Reading a minibinder interface on a PTS EIIA domain

The binder covers a patch of strands, loops and helix residues on a PTS EIIA type-1 domain-containing protein from Lactobacillales. This surface mixes nonpolar side chains with polar and charged ones.

Target sequence: MFNLFKNDKGAPFYAPSNGRLINITQISDPVFSSKMLGDGYGIEPSDGDIYAPIYGKVTTVFPTKHAIGLVTKSGDEVLVHIGIDTVELAGKPFQVFVQVGDKVSPKHKIAHVDLNMLDRLEKPKTIIVVYTNRQTEAVFDEIKAKEVVVGEEIGKIN

Starting minibinder, 64 residues: DEDARSRFLLLKLIFEDDDGNPEYFNIYLNLEGMTAKEKKEAVRQARKKFPEMVFTPLPEDELQ

This is the structural model for those sequences.
């Protein structure tokens, strides 16, 4: 029996925020857009509430709170990076609502960012999701620019 | 010298959980196709993004 209607393989990933989904190659920082840290996607957020992009567990909360590390059940490590060049802000724009060991899902708010503060500090607001522990190129569903809502399934990684 | 380890640098972030135990988050930095100079710059940029990171050393022949 062949299932010709959908690809059931791969792990789903979701929008961590409301806003405009973009391909990782469109991110304005070449460290991310070159995929040097791994494949992924970005969202230009319309508000500052950030949700887990996957089902999994929190592995790391960066001391500067600009990024959160997660792991899926299959062992993929996923970085949620808030804004660009935001590590230097020493946590000021960020609130993190989770701690290491917490189970998360796309309905679980993990952080809040003060987008107005990022604008005043002239930092790009892009929310970046990167799969960081794949040594072979991950096979992502095609990421096309569109408006998304938090928790929307964007695609799957194989 | 072109196995997967020579094309990737493991950046291991060491954090402590609430009990004080170390936790690790792994970033495999893709250095494929880079010269030694480009690899040094890539590592410099990654360290700037993740100053908390403990880096594994690059093989000496990749730094030449």
């Amino acid at each position: 029996m062949f299932n010709l209607f959908k690809n059931d393989k791969g792990a789903p990933f979701y929008a961590p925020s409301n806003g405009r989904l973009i391909n990782i190659t469109q991110i304005s920082d070449p460290v991310f857009s070159s995929k040097m840290l791994g494949d992924g996607y970005g969202i230009e957020p319309s508000d500052g509430d950030i949700y887990a992009p996957i089902y999994g567990k929190v592995t790391t909360v960066f001391p500067t709170k600009h990024a959160i590390g997660l792991v899926t059940k299959s062992g993929d490590e996923v970085l949620v990076h808030i804004g660009i060049d935001t590590v230097e802000l020493a946590g000021k724009p960020f609130q993190v609502f989770v701690q290491v060991g917490d189970k998360v899902s796309p309905k679980h708010k993990i952080a809040h960012v003060d987008l107005n503060m990022l604008d005043r500090l002239e930092k790009p607001k892009t929310i970046i999701v990167v799969y960081t522990n794949r040594q072979t190129e991950a096979v992502f569903d095609e990421i096309k620019a569109k408006e998304v809502v938090v928790g929307e399934e964007i695609g799957k990684i194989n | 010298d072109e196995d997967a380890r020579s094309r990737f640098l493991l950046l291991k972030l060491i954090f402590e959980d609430d009990d004080g135990n170390p936790e690790y988050f792994n970033i495999y930095l893709n250095l494929e196709g880079m010269t030694a100079k480009e690899k040094k710059e890539a590592v410099r940029q990654a360290r700037k993004k993740f100053p908390e990171m403990v880096f594994t050393p690059l093989p000496e022949d990749e730094l030449q």

All structures and effects here come from comparing computed predictions, not from measurements. Each variant carries substitutions in the binder and is judged against the current lead, the best design so far.

Q: On the binder's second strand, Glu23 touches target Val100, and Phe25 rests against target Thr60, Gly69, Glu77, Val78, Leu79 and Thr132. What does p.Glu23Gln/p.Phe25Trp do?

A: It is predicted to weaken binding. Trp25 reaches target Thr59 and Phe62 but leaves Thr132, Gln23 makes only faint contact, and binder Asn26 loses its hydrogen bonds to target Glu77. The larger ring may displace the strand.

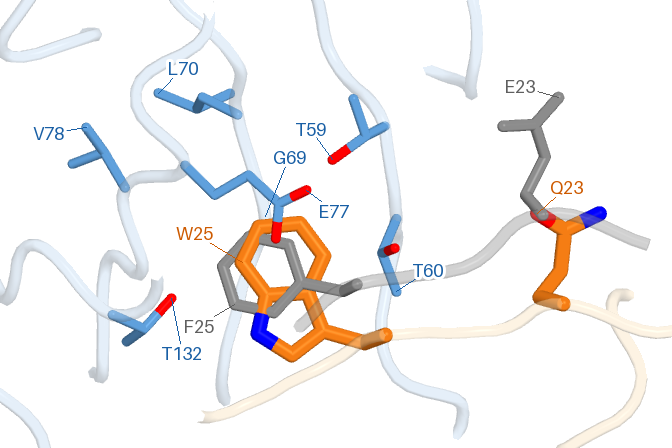
Here p.Glu23Gln/p.Phe25Trp appears near target Thr60 and Glu77, with old side chains gray, new ones orange and target residues blue. In every panel, a dashed line is a polar contact in that particular model; the text goes by what most predictions agree on, which may be fewer bonds.

Q: Binder Phe15, on the first strand, touches target Thr60, Phe62 and Pro63; Ile27, on the second, meets target Leu37 and Thr132; loop residue Phe50 covers target Leu37, Phe62 and Leu79. How does p.Phe15Tyr/p.Ile27Pro/p.Phe50Arg fare?

A: By the model, it is far less likely to bind, and its placement is uncertain. Proline can disrupt a strand and arginine suits a nonpolar patch poorly, so either could contribute.

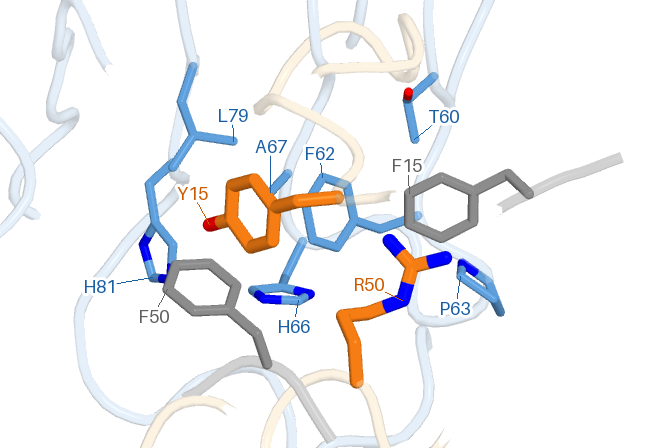
The p.Phe15Tyr/p.Phe50Arg substitutions are overlaid on the earlier pose, near target Phe62 and Leu79.

Q: What if p.Phe15Gly/p.Glu23Lys/p.Phe25Glu removes both rings touching target Thr60 and reverses the charge beside target Val100?

A: This is expected to hurt. The binder sits differently, and none of the new residues keeps a steady contact. Putting a carboxylate where Phe25 was packed is a plausible cause.

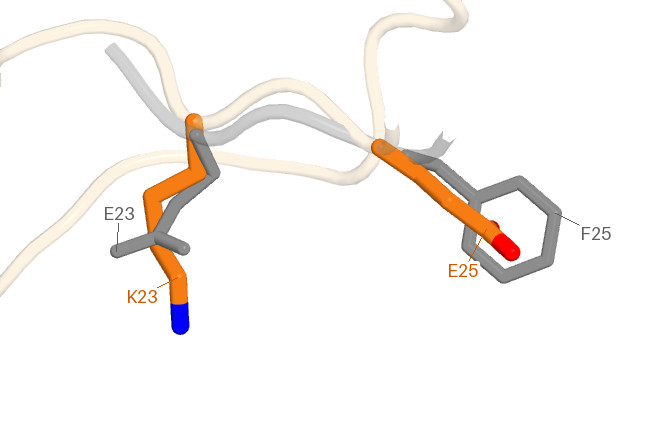
The p.Glu23Lys/p.Phe25Glu substitutions appear with the old binder overlaid on the new pose and no target residue nearby.

Q: Binder Leu13, on the first strand, leans on target Phe62, while Phe25 lies over the target's strands. Does p.Leu13Phe/p.Phe25Tyr help or hurt?

A: Predicted binding weakens, and no reliable arrangement emerges. There may be little room for the added bulk or hydroxyl group.

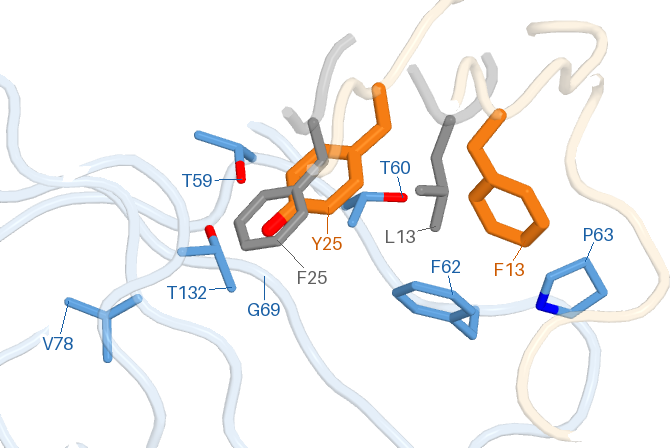
Target Thr60, Phe62 and Val78 accompany p.Leu13Phe/p.Phe25Tyr.

Q: On the binder's second strand, Tyr28 shares a backbone hydrogen bond with target Thr132 and touches target Asn133 and Gln135; Leu29 meets target Met36. What follows from p.Tyr28Thr/p.Leu29Tyr?

A: Binding is predicted to weaken sharply, with no dependable placement. Threonine may cover too little surface, or the new tyrosine may crowd target Met36.

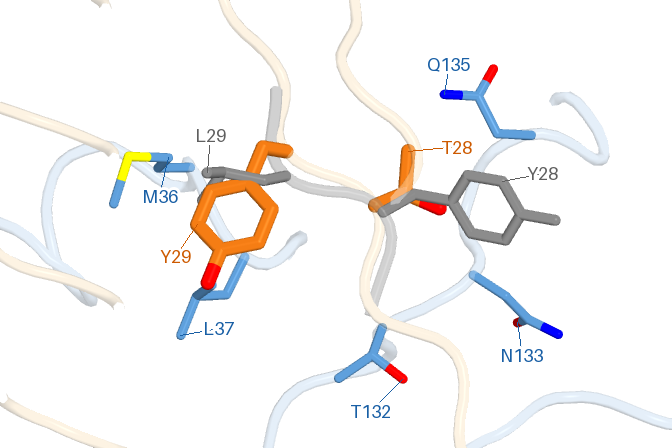
The view shows p.Tyr28Thr/p.Leu29Tyr with target Met36, Asn133 and Gln135.

Q: Binder Ala42, in the second helix, also touches target Met36, and Glu23 lies against target Val100. How does p.Glu23Trp/p.Ala42Leu compare?

A: It is expected to hurt badly. The model cannot place it securely, perhaps because one or both larger side chains do not fit.

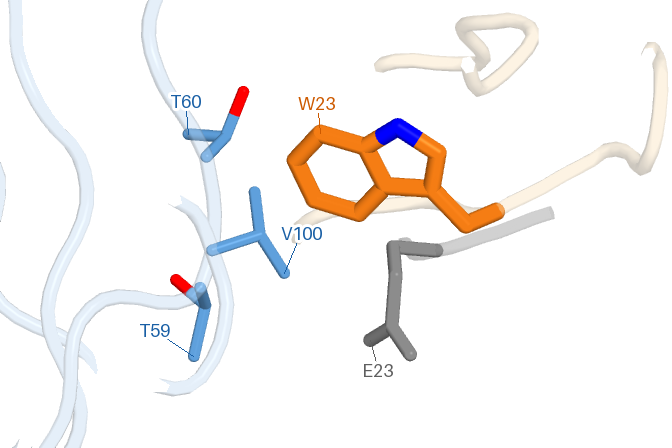
The p.Glu23Trp substitution is drawn with target Thr59, Thr60 and Val100.

Q: Binder loop residue Glu52 touches target Pro63. What happens when it changes along with the rings on target Thr60, in p.Phe15Gly/p.Phe25Glu/p.Glu52Asn?

A: The model finds this variant less likely to bind and leaves its position unsettled. Glu25 is again a suspect, since it would bring negative charge near target Glu77.

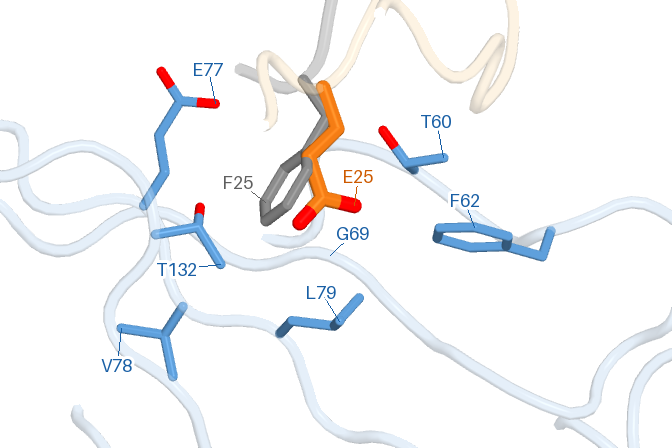
The p.Phe25Glu substitution is overlaid on the earlier pose, beside target Thr60, Glu77 and Leu79.

Q: Binder Tyr24, on the second strand, only grazes target Glu77, and loop residue Leu58 has no lasting target contact. What does p.Tyr24Glu/p.Leu58His do?

A: It is predicted to strengthen binding and becomes the current lead. Glu24 still just grazes target Glu77 and His58 stays off the interface, so the contacts do not explain the gain.

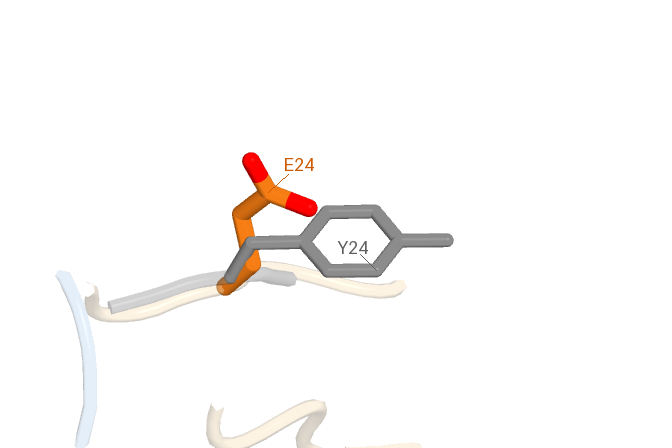
The p.Tyr24Glu substitution appears with no target residue close enough to draw.

Q: In the binder's loops, Asp18 has no steady partner on the target, while Pro51 rests on target Val87. What about p.Asp18Asn/p.Pro51Ile?

A: The pair is expected to help, and both join the current lead. Asn18 brushes target Gln99 and Val100, and Ile51 only skims target Val87. Binder Leu11, Asp17 and Glu23 gain contacts with target Phe62, Val100 and Lys57 respectively, while binder Phe8 and Ile27 lose packing. A small shift in seating may account for the benefit.

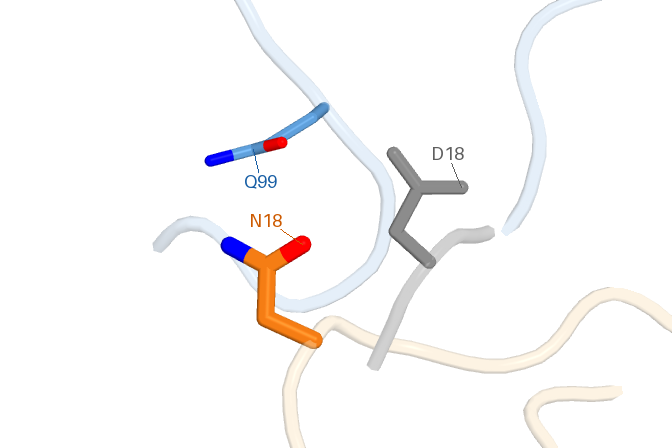
The p.Asp18Asn substitution appears near target Gln99, with the old binder overlaid on the new pose.

Q: Binder Arg7, in the first helix, now hydrogen-bonds to the backbone of target Asn133 and touches target Gln135; binder Tyr28 also meets that asparagine. How does p.Arg7Tyr/p.Tyr28Asn fare?

A: By the model, binding becomes much less likely, and no trustworthy pose results. Replacing both side chains probably removes support for this target loop.

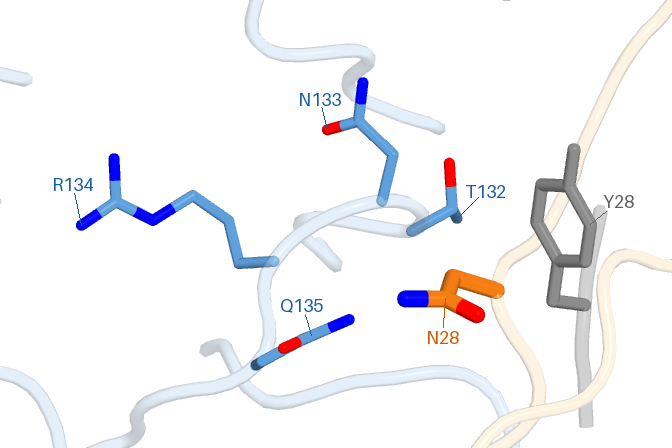
Target Thr132 through Gln135 are shown with p.Tyr28Asn.

Q: Binder loop residue Glu32 makes no steady target contact, and Glu52 now lies against target Glu88. Does p.Glu32Asp/p.Glu52Phe help or hurt?

A: It is expected to hurt. Asp32 stays off the interface, and Phe52 touches target Val87 and Glu88. Binder Phe8 and Phe25 gain contacts, but Leu11, Leu13 and Phe15 each lose some, suggesting that the first strand sits less well.

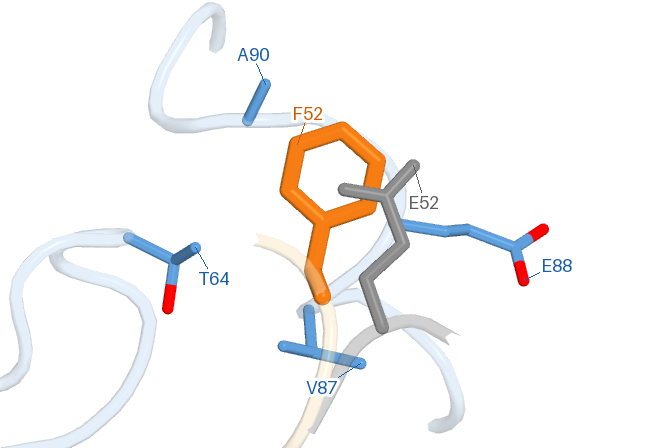
The p.Glu52Phe substitution is drawn beside target Thr64, Val87 and Glu88.

Q: Binder Tyr28 touches target Asn133, and Ala46, in the second helix, lightly meets target Val31. What comes of p.Tyr28Phe/p.Ala46Val?

A: Predicted binding falls steeply, leaving the pose in doubt. The missing hydroxyl could matter, as could a branched valine, which suits helices less well than alanine.

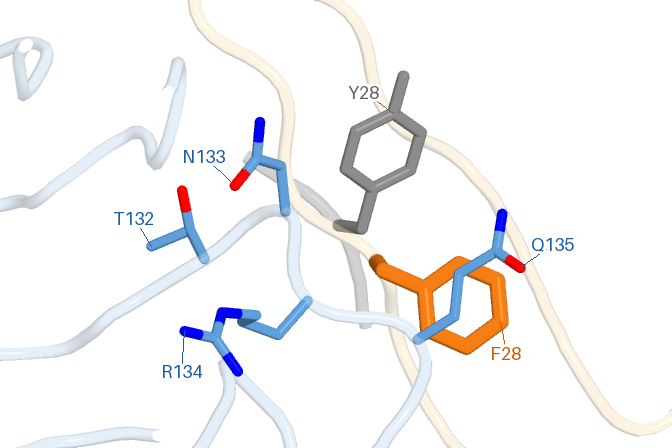
The view shows p.Tyr28Phe with target Thr132 through Gln135.

Q: Binder Phe15 now touches target Thr60 and Val100, Gln45 in the second helix grazes target Val31, and Ile51 skims target Val87. What does p.Phe15Gly/p.Gln45Glu/p.Ile51Pro do?

A: This variant is more likely to bind, by the model, and becomes the current lead. Gly15 has no steady contact, but Glu45 settles against target Val31 and the restored Pro51 against target Val87. Binder Phe25 gains target Phe62 and Thr132, and binder Phe8 regains target Gln135, though binder Leu11, Glu23 and Leu29 shed some packing. Closer seating around Phe25 may explain the gain, with no single substitution isolated. Since Gly15 is tolerated here, Glu25 looks more responsible for the earlier losses involving both.

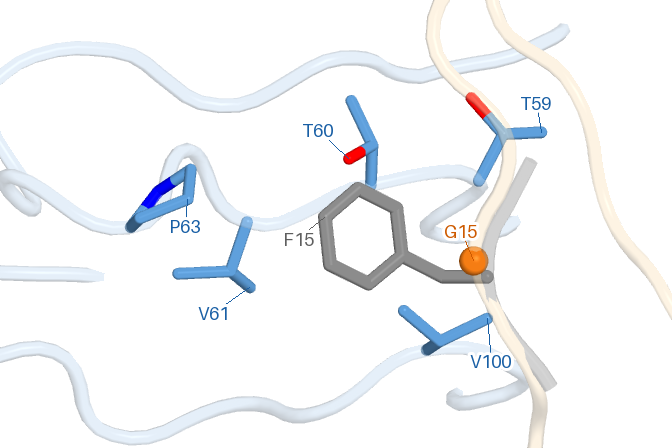
The p.Phe15Gly substitution appears with target Thr60, Pro63 and Val100.

Q: Binder Glu24 lightly touches target Thr59 and Glu77, and Leu29 rests on target Met36. How does p.Glu24Asp/p.Leu29Met compare?

A: It is predicted to weaken binding greatly, and the model settles on no pose. Aspartate is a poor strand former, and flexible methionine may fit less snugly than leucine.

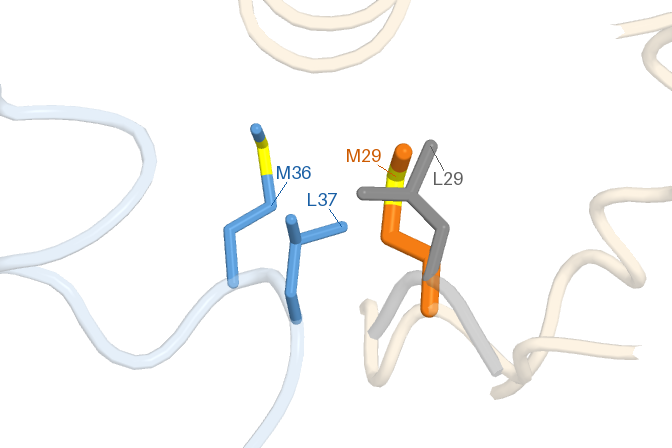
Target Met36 and Leu37 accompany p.Leu29Met.

Q: Binder Glu23 now forms a salt bridge with target Lys57 and touches target Thr59 and Val100. Leu29 meets target Met36, while Glu52 touches target Pro63 and hydrogen-bonds to target Thr64. What about p.Glu23Tyr/p.Leu29Phe/p.Glu52Trp?

A: These substitutions are expected to hurt severely. The rings spread widely: Tyr23 adds target Gly101, Phe29 adds target Leu37, and Trp52 adds target Phe62, His66 and Val87. However, the salt bridge and hydrogen bond vanish, binder Phe25 leaves target Phe62, and binder Glu45 leaves target Val31. The extra coverage apparently cannot repay those losses.

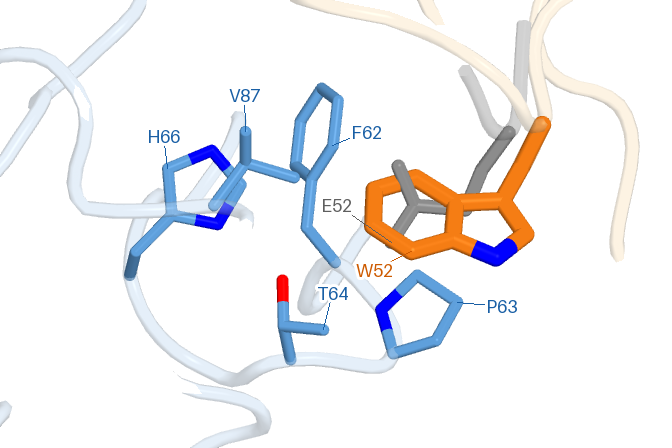
The p.Glu52Trp substitution is drawn among target Phe62, Pro63, Thr64, His66 and Val87.

Q: On the binder's first strand, Phe8 touches target Gln135 and Glu16 brushes target Val100. Binder Tyr28 pairs with the backbone of target Thr132 and covers target Asn133 and Gln135. What follows from p.Phe8Arg/p.Glu16Asp/p.Tyr28Phe?

A: The model rates it far less likely to bind. Phe28 keeps the backbone bond but loses target Gln135, Arg8 only skims target Arg134 and Gln135, and Asp16 remains marginal. Binder Glu45 also leaves target Val31. Poorer coverage of target Gln135 is a possible cause.

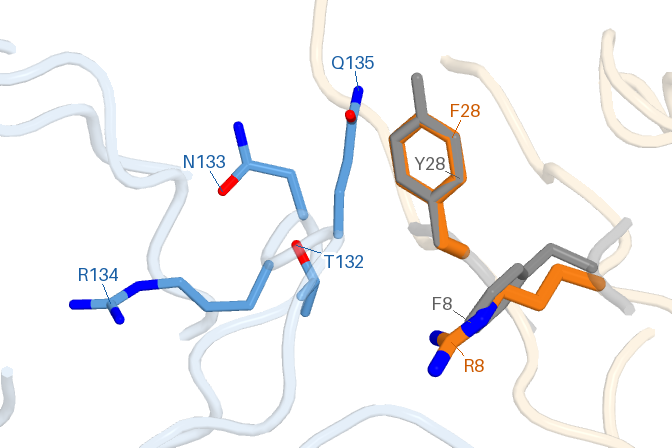
The view shows p.Phe8Arg/p.Tyr28Phe beside target Thr132 through Gln135.

Q: Binder Phe25 spans the target's strands and reaches target Phe62, while Glu52 hydrogen-bonds to target Thr64. Does p.Phe25Glu/p.Glu52Ser help or hurt?

A: A large loss of binding is predicted, with no credible placement. Glutamate probably cannot replace the ring's packing, and serine may be too short to reach target Thr64.

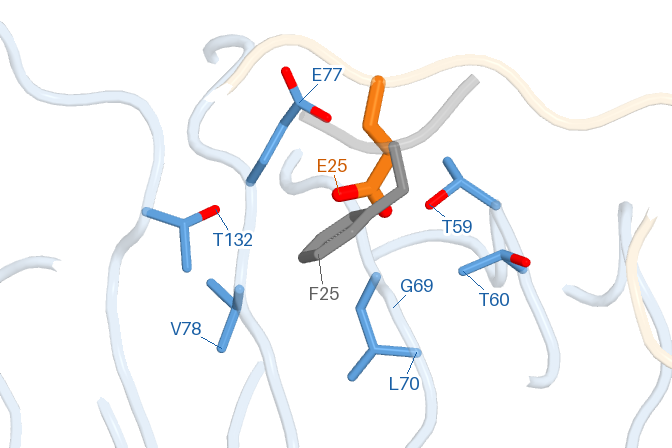
The p.Phe25Glu substitution is overlaid on the earlier pose, near target Thr60, Gly69 and Glu77.

Q: Binder Asn26, on the second strand, hydrogen-bonds with target Glu77 and Thr132, and Glu52 engages target Pro63 and Thr64. What does p.Asn26Tyr/p.Glu52Leu do?

A: It is expected to hurt greatly, and its pose is unresolved. Tyrosine likely disturbs the compact hydrogen-bond network, and leucine's side chain cannot hydrogen-bond at all.

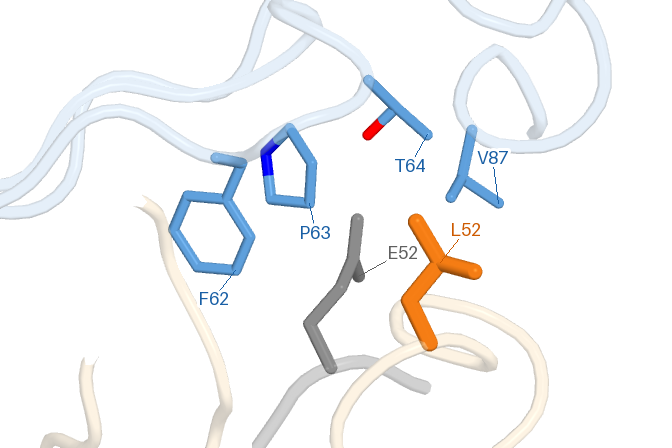
Target Phe62, Pro63, Thr64 and Val87 accompany p.Glu52Leu.

The best design overall carries p.Phe15Gly/p.Asp18Asn/p.Tyr24Glu/p.Gln45Glu/p.Leu58His. By the model, it is far more likely to bind than the start, and its interface is predicted with confidence.

Final sequence: DEDARSRFLLLKLIGEDNDGNPEEFNIYLNLEGMTAKEKKEAVREARKKFPEMVFTPHPEDELQ

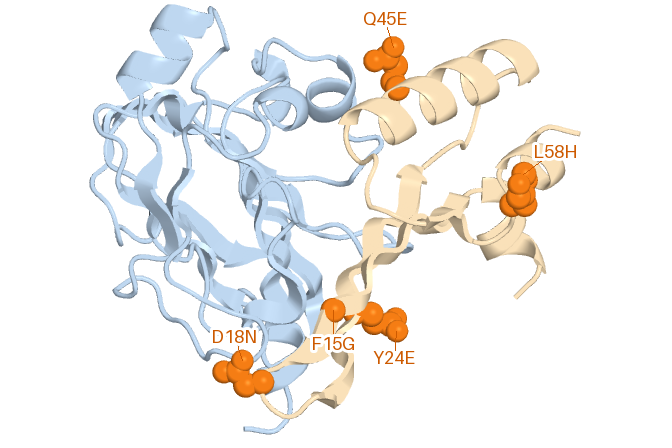
The whole final complex shows the target in pale blue and the binder in pale orange, with side chains that differ from the start as orange spheres.

The predictions favor an interface built on the binder's second strand. They favor phenylalanine at position 25 over target Thr60, Phe62 and Leu79, a compact hydrogen-bonding asparagine at 26 beside target Glu77, aliphatic side chains at 27 and 29 against target Leu37 and Met36, and tyrosine at 28, paired with the backbone of target Thr132 and sharing target Gln135 with binder Phe8.

Around that strand, the favored design keeps a small Ala42 against target Met36, an aromatic Phe50 on target Leu37, Phe62 and Leu79, and Pro51 on target Val87. Polar pairings complete the site: binder Glu23 with target Lys57, binder Lys49 with target Asp29 and Asp85, and binder Glu52 with target Thr64.

The predictions disfavor charge or extra bulk at binder position 25, proline within that strand, replacements for Tyr28 or Leu29, and large nonpolar groups in place of the polar pairings. Because the substitutions came in groups, these preferences are inferences, firmest at positions 25 and 28, where several variants agree.